A nanobody against a viral proliferating cell nuclear antigen

A protein surface made mostly of polar loops poses an awkward chemical problem. Its amides, hydroxyls and acids are already well served by water, and a binder has to repay each one it buries. This site was such a surface, on proliferating cell nuclear antigen from Megamimivirinae.

The target sequence was: MQNTTENFLELVIEKEHVSTLKYTIEIVCSHKSCKIIFDSSTCEDKNKSNIILISQDENKNSVFRAEINATKLRYFNCSVPKVNINVCSQLLANGFSKISSNDPVIIYIKNTKDELFFYNLDKNNNHY

The starting binder was a nanobody: EVQLVESGGGLVQAGGSLRLSCVASGIRLKRNKQAWYRQPPGNERDWVATINTNYTYYADSVKGRFTVSRDNAKNTLYLQMNSLEPEDTATYYCWDHKGQIWGQGTLVTVSS

The two are predicted to dock like this:
């Protein structure tokens, strides 16, 4: 399947890193909401690009912060250098509990929506 | 051979306008994502604008003044630059996401 650039943001996490991703999301989602920052500061240098998950206690007593370096991704394609979104931690954690660690994960945002999609990719790159 | 060639740069007074062109060969711009970047003298290359299908995105510093567009029949990407400021002085590059390729650049100098 050809890598498409039609989504506003699209990335694929290789299966070797999916268990770590799921564990990271469980930790970060211990607070009510989570900020996700997709930072592709330059399109040509994956070593400087990161996915940052930040959650903070409502009373600001604790902060969880995790980084996933873009070098661990099959690809990381974003229409703008930096995207910040806020997500409900429970929805994110529940969604990722259904993700299998045996296959890669695609994460994307469509051009007109502020909605995060994520699915496993089978060997033919179909979403499941 | 895949190639992107920018043109239309030059010297212009502040408040003026320029239209940059980026002609592609060996790759189709249609249904792909392209961007304009600029490199001010002595500085790093900065993102300016992106076109993705029918959606466009702009850096805050150029929003409302610059317009990116594409003519698929001519396989050409454009950047219309209005209300130019001295801070817009830079070499402007086009970028094709699918081909992962830069053009050679065209110099824009905005005098005060």
């Amino acid at each position: 399947m050809q890598n498409t650039t039609e989504n506003f943001l699209e990335l694929v996490i290789e299966k070797e890193h999916v268990s770590t991703l799921k564990y990271t999301i469980e930790i970060v989602c211990s607070h009510k909401s989570c900020k996700i920052i997709f930072d592709s500061s330059t399109c040509e240098d994956k070593n400087k690009s990161n996915i940052i998950l930040i959650s903070q206690d409502e009373n600001k007593n604790s902060v969880f912060r995790a980084e996933i370096n873009a070098t661990k991704l099959r690809y990381f394609n974003c229409s703008v250098p930096k995207v910040n979104i806020n997500v409900c931690s429970q929805l994110l954690a529940n969604g990722f509990s259904k993700i299998s660690s045996n296959d890669p994960v695609i994460i994307y945002i469509k051009n007109t929506k502020d909605e995060l999609f994520f699915y496993n990719l089978d060997k033919n790159n179909n979403h499941y | 051979e895949v190639q992107l060639v920018e043109s239309g740069g030059g010297l212009v007074q502040a408040g003026g306008s320029l239209r940059l062109s980026c002609v592609a060969s060996g790759i189709r711009l249609k249904r792909n994502k392209q961007a304009w970047y600029r490199q001010p003298p002595g500085n790093e290359r900065d993102w300016v604008a992106t076109i993705n299908t029918n959606y466009t995105y702009y850096a805050d510093s150029v929003k409302g003044r610059f317009t990116v567009s594409r003519d698929n029949a001519k396989n050409t990407l454009y950047l219309q630059m209005n209300s130019l400021e001295p801070e817009d002085t830079a070499t402007y590059y086009c970028w094709d996401h699918k081909g992962q390729i830069w053009g050679q650049g065209t110099l824009v100098t905005v005098s005060s």

Residues were numbered sequentially along each chain, without an antibody numbering scheme. All structures and binding outcomes were computer predictions, not measurements.

At the start, the binder's CDR1 and CDR2 loops met the target around Glu6, Asn7, Ser79 and Asn111. The binder's Trp47 lay against the target's Val80 and Pro81, and its Tyr37, Trp95 and Trp102 gathered around the target's Cys43. Each trial placed mutations in the best binder so far, called the reference.

In the first trial, given K33E in CDR1, predicted binding dropped sharply. Lys33 had hydrogen-bonded to the target's Asn77, Ser79 and Asn7 backbone, and the variant could not be placed reliably. Glutamate cannot donate hydrogen bonds as lysine does, and its charge may have been unwelcome near the target's Glu6.

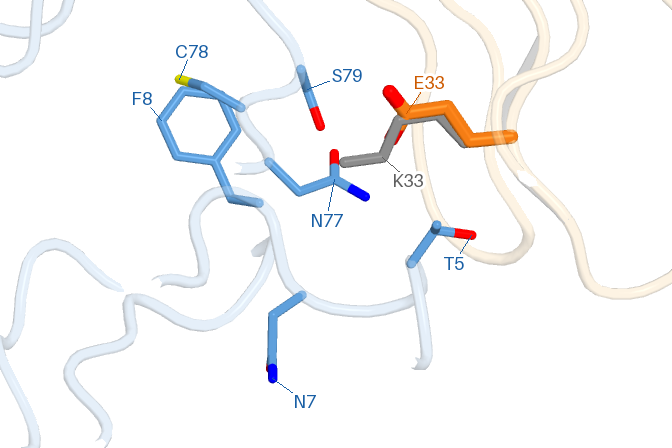
K33E near the target's Asn7, Asn77 and Ser79, with the old side chain gray, the new one orange and target residues blue. The close-ups each come from a single predicted structure, whose polar contacts are dashed; the description keeps to bonds found in a majority of the models.

Once R31T, N32T and Y55F were introduced together, binding was expected to decrease. In CDR1, Arg31 had only grazed the target's Glu6 and Asn32 had no lasting partner, while Tyr55 in CDR2 had rested against the target's Asn111. The new pose was uncertain, and no single mutation could be blamed.

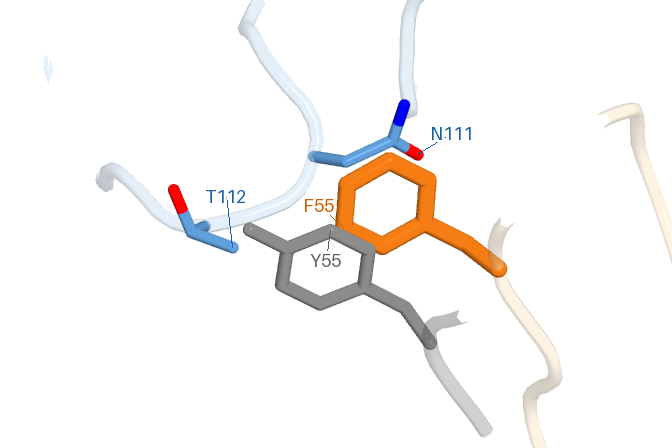
Y55F beside the target's Asn111 and Thr112.

With N52S, Y55I and Y57Q set against the reference, the predicted advantage went to the reference by a wide margin. Asn52 had hydrogen-bonded to the target's Asn7 backbone and Asn111. Tyr57 had also bonded to Asn111, while covering the target's Phe8, Ser79 and Val80. Shortening the asparagine and removing both rings probably stripped CDR2 of much of its fit, and no dependable pose emerged.

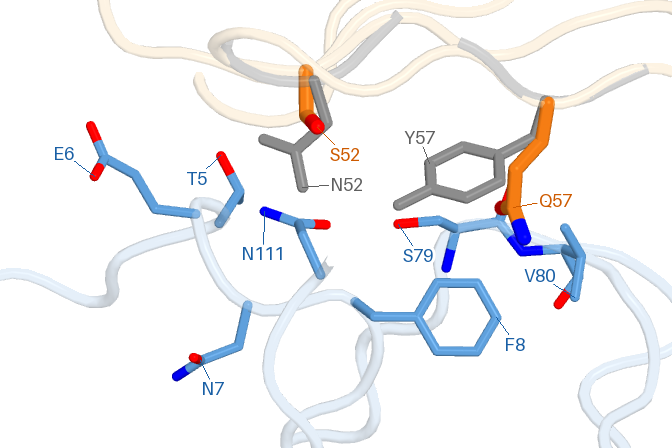
Y57Q and N52S near the target's Asn7, Phe8, Ser79 and Asn111.

For Y55F alone, the computed verdict was unfavorable. Phenylalanine kept the ring that had lain on the target's Asn111, yet the binder's placement became unclear. The missing hydroxyl evidently mattered to the prediction, although no hydrogen bond to the target accounted for it.

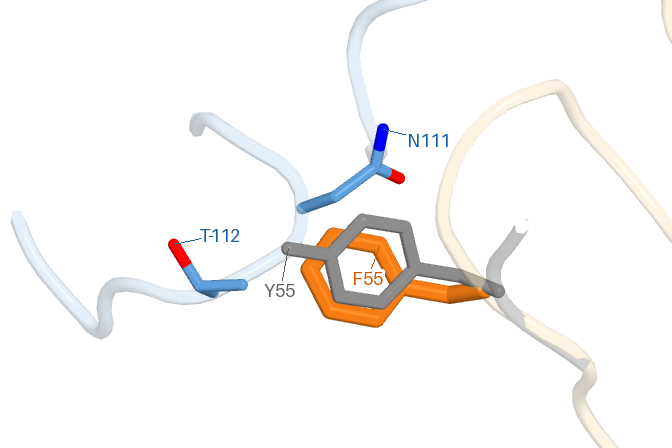
Y55F with the target's Asn111 and Thr112.

The pair Y55F and H97R appeared strongly unfavorable to predicted binding. His97, in CDR3, had just brushed the target's Asn77 and Cys78. Adding the longer, charged arginine did not rescue Y55F, and with no reliable structure the steeper fall went unexplained.

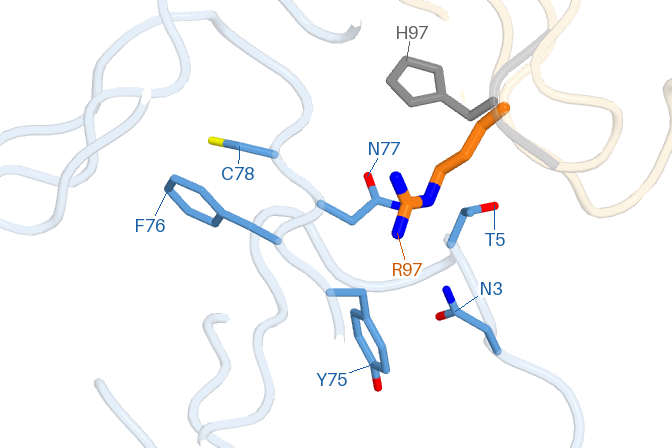
H97R near the target's Phe76, Asn77 and Cys78.

Given N52S and Y57F, modelled binding fell steeply. The ring at binder position 57 survived, but its hydroxyl was gone, and serine had less reach than Asn52. Both hydrogen-bond partners of the target's Asn111 had thus been altered, a plausible reason why the pose was left in doubt.

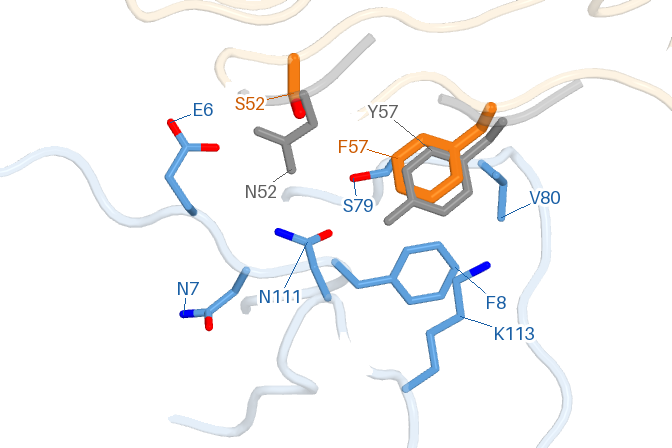
Y57F and N52S among the target's Asn7, Phe8, Val80 and Asn111.

With R31Y in place, binding was expected to decrease greatly, and the model found no convincing pose. Arg31's faint contact with the target's Glu6 did little to explain this. Its positive charge may have helped at a distance, or it may have supported the shape of CDR1.

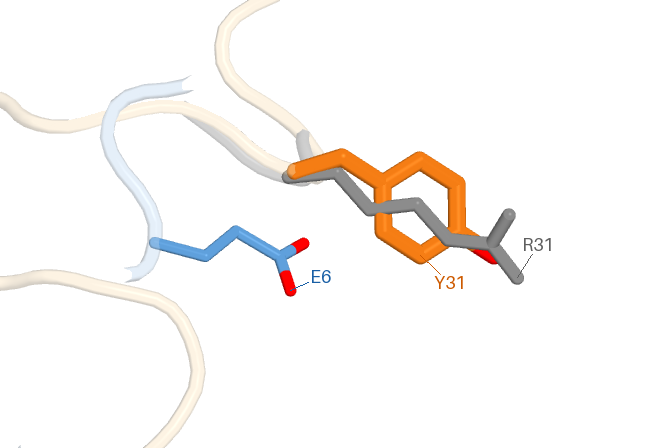
R31Y near the target's Glu6.

When N52E, T53Y and Y57L were compared with the reference, the reference held a large predicted advantage. The mutations put an acid where Asn52 had lain against the target's Glu6, added bulk where Thr53 had skimmed that residue, and removed the ring and hydroxyl of Tyr57. Any of these could have unsettled the pose, which was not resolved.

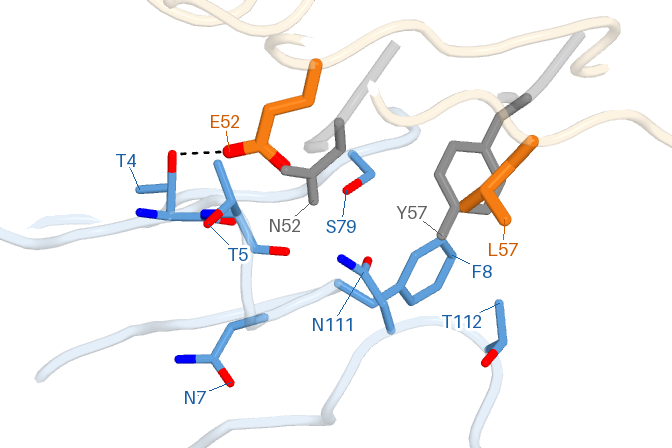
Y57L and N52E near the target's Asn7, Phe8, Ser79 and Asn111.

Looking at N52Y with Y55F, the computed verdict was very unfavorable. No trustworthy placement was found. On top of the hydroxyl lost from Tyr55, a large ring probably could not reproduce the close hydrogen bonds that Asn52 had made to the target's Asn7 and Asn111.

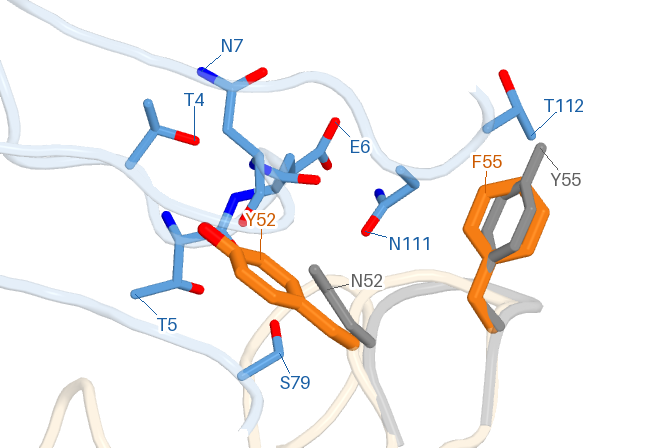
N52Y and Y55F near the target's Glu6, Asn7 and Asn111.

The mutation Y55T seemed unfavorable to predicted binding, again with an uncertain pose. Threonine offered a hydroxyl but lacked the flat face that Tyr55 had presented to the target's Asn111. Taken with Y55F, this suggested that neither a ring nor a hydroxyl alone could stand in for tyrosine.

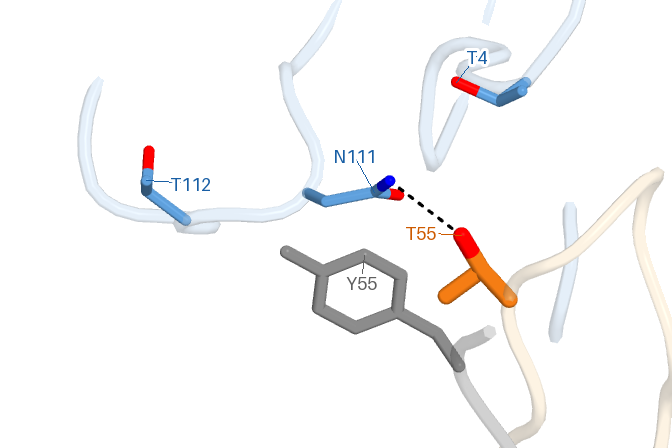
Y55T near the target's Thr4, Asn111 and Thr112.

Given Y57M, predicted binding dropped heavily and the binder had no clear position. Methionine is nonpolar enough for the target's Phe8 and Val80, but it is flexible and has no hydroxyl for Asn111. Tyr57 probably suited this spot because it served both kinds of neighbor.

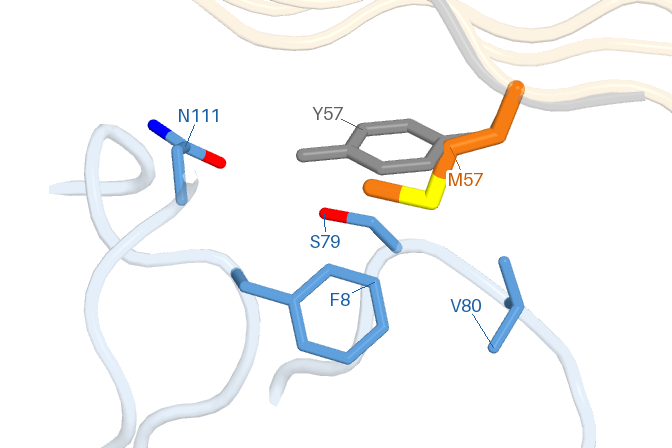
Y57M near the target's Phe8, Ser79, Val80 and Asn111.

Once N32T, T53G and H97R were combined, binding was expected to increase, and this variant became the reference. Arg97 formed a salt bridge with the target's Glu6 and settled against Asn77, which histidine had hardly reached. Thr32 now lightly touched Glu6, and Gly53 grazed the target's Thr5, while the binder's Asn52 lost its bond to the Asn7 backbone. Charge pairing was an attractive explanation, but the mutations were not separated. N32T and H97R had each appeared in losing combinations, both containing Y55F, so context seemed to matter.

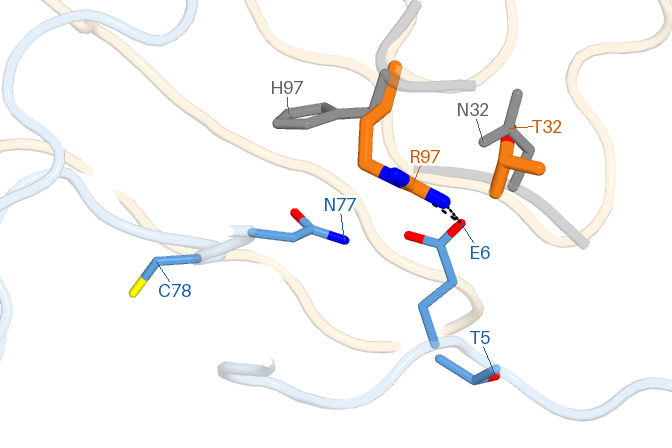
H97R and N32T near the target's Thr5, Glu6 and Asn77.

With N54K, Y55F and Q100K set against this new reference, the reference kept a large predicted advantage. Neither Asn54 in CDR2 nor Gln100 in CDR3 had held a steady target contact, and the variant gave no usable pose. Extra positive charge at these positions did not offset a combination that again altered Tyr55.

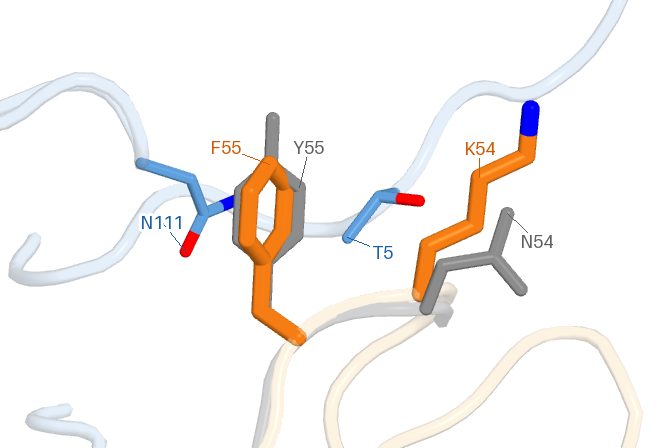
Y55F and N54K near the target's Thr5 and Asn111.

For K33Q with R97K, the computed verdict was favorable, and both were carried forward. Lys33 had been hydrogen-bonding to the target's Asn77, Ser79 and the backbone of Asn7 and Phe8. Gln33 bonded instead to Glu6 while keeping Ser79. Lys97 preserved the salt bridge to Glu6 and the contact with Asn77, and the binder's Tyr37 regained contact with the target's Cys43. Neither mutation could claim the gain alone, but position 33 evidently needed no positive charge here. Unlike glutamate, a neutral amide could donate a hydrogen bond to the target's acid.

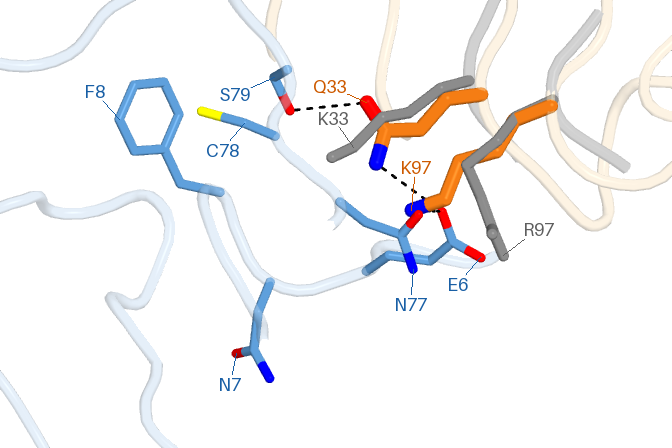
K33Q and R97K near the target's Glu6, Asn77 and Ser79.

The CDR1 mutation K30N appeared favorable to predicted binding, and it joined the reference. Lys30 had made a backbone-to-backbone hydrogen bond with the target's Thr4. Asn30 kept it and added a bond to the backbone of the target's Gln2. The short amide probably helped secure the target's N-terminal segment.

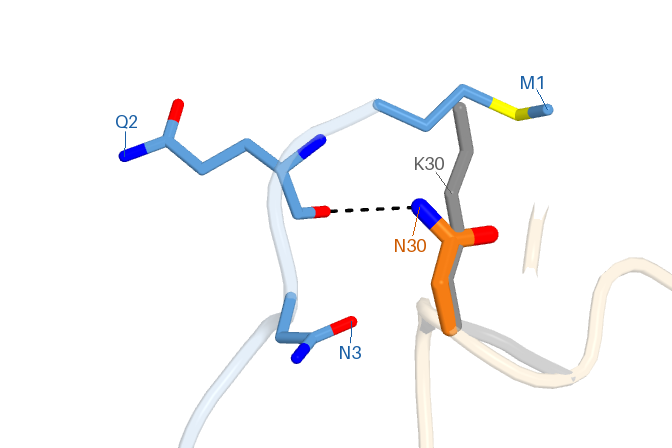
K30N beside the target's Met1, Gln2 and Asn3.

Given Y55S, modelled binding dropped sharply. Tyr55 had by now been lying against the target's Thr5 as well as Asn111. Serine gained a hydrogen bond to Asn111 but gave up that packing. The binder's Asn52 also lost its bond to Asn111, and Asn30 let go of Gln2 and Thr4. The tyrosine seemed to brace its surroundings in a way that a new hydrogen bond could not replace.

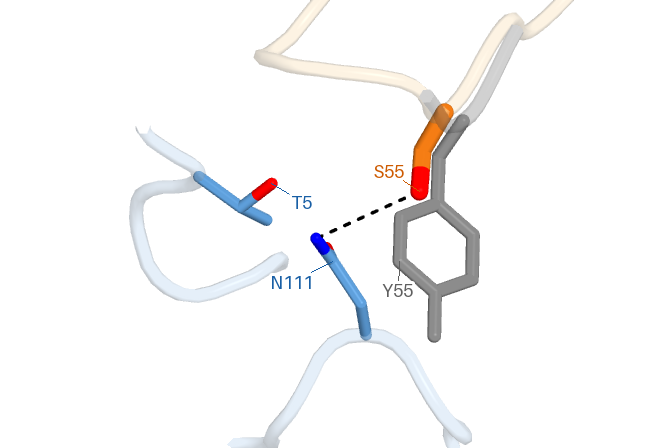
Y55S near the target's Thr5 and Asn111.

Once R31N and T32R were introduced, binding was expected to decrease substantially. Asn31 brushed the target's Thr4 much as Arg31 had. Thr32 had been hydrogen-bonding to the target's Glu6, but Arg32 found no steady partner despite its complementary charge. Although the binder's Gln33 gained packing on Ser79, its Asn30 released Gln2 and Thr4, and its Asn54 released the target's Asn3. Together the mutations probably disturbed how CDR1 met the N-terminal segment.

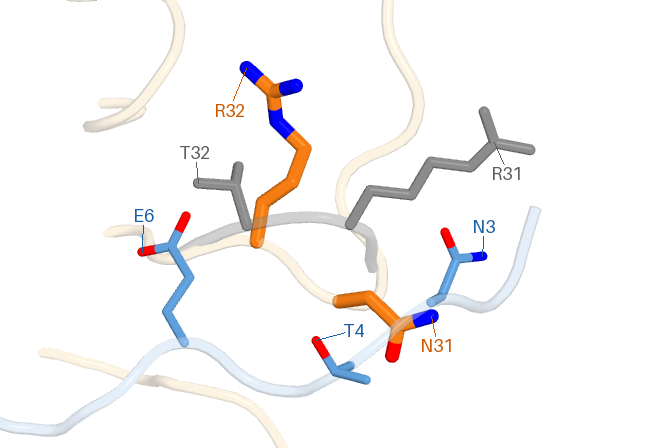
R31N and T32R near the target's Asn3, Thr4 and Glu6.

The best design overall was therefore the reference reached with K30N. It differed from the start by K30N, N32T, K33Q, T53G and H97K, and its predicted binding was far better, with moderate confidence in the modelled interface.

Its sequence was: EVQLVESGGGLVQAGGSLRLSCVASGIRLNRTQQAWYRQPPGNERDWVATINGNYTYYADSVKGRFTVSRDNAKNTLYLQMNSLEPEDTATYYCWDKKGQIWGQGTLVTVSS

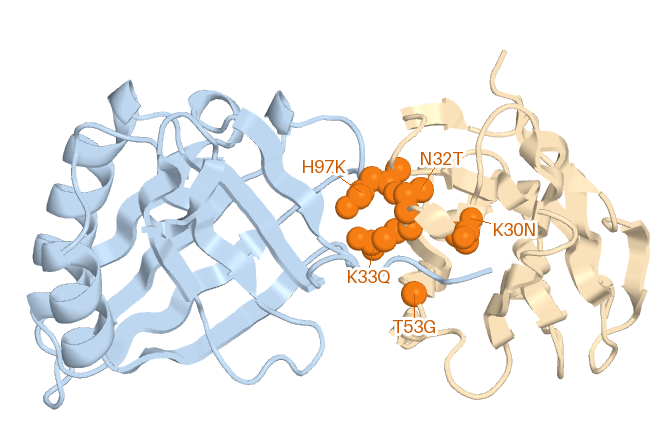
The final complex, with the target pale blue, the binder pale orange and the side chains that differ from the start as orange spheres.

The predictions favored a binder that surrounded the target's Glu6 with a positive side chain at position 97 and neutral hydrogen-bond donors, Thr32 and Gln33, although these arrived in combinations, as did Gly53. They favored a short amide at position 30 for the backbone of the target's N-terminal segment. In CDR2 they favored keeping Asn52, Tyr55 and Tyr57 around the target's Asn111, with the tyrosines supplying both ring and hydroxyl. The binder's aromatic residues against the target's Cys43, Val80 and Pro81 were also part of the final interface, but were never varied.

The changes to avoid, by these predictions, were an acid at binder position 33, any of the tested replacements for the CDR2 tyrosines, and the loss of Arg31, modest as its contacts looked. Replacing Asn52 or putting arginine at position 32 was also suspect, though each was tried only alongside other mutations.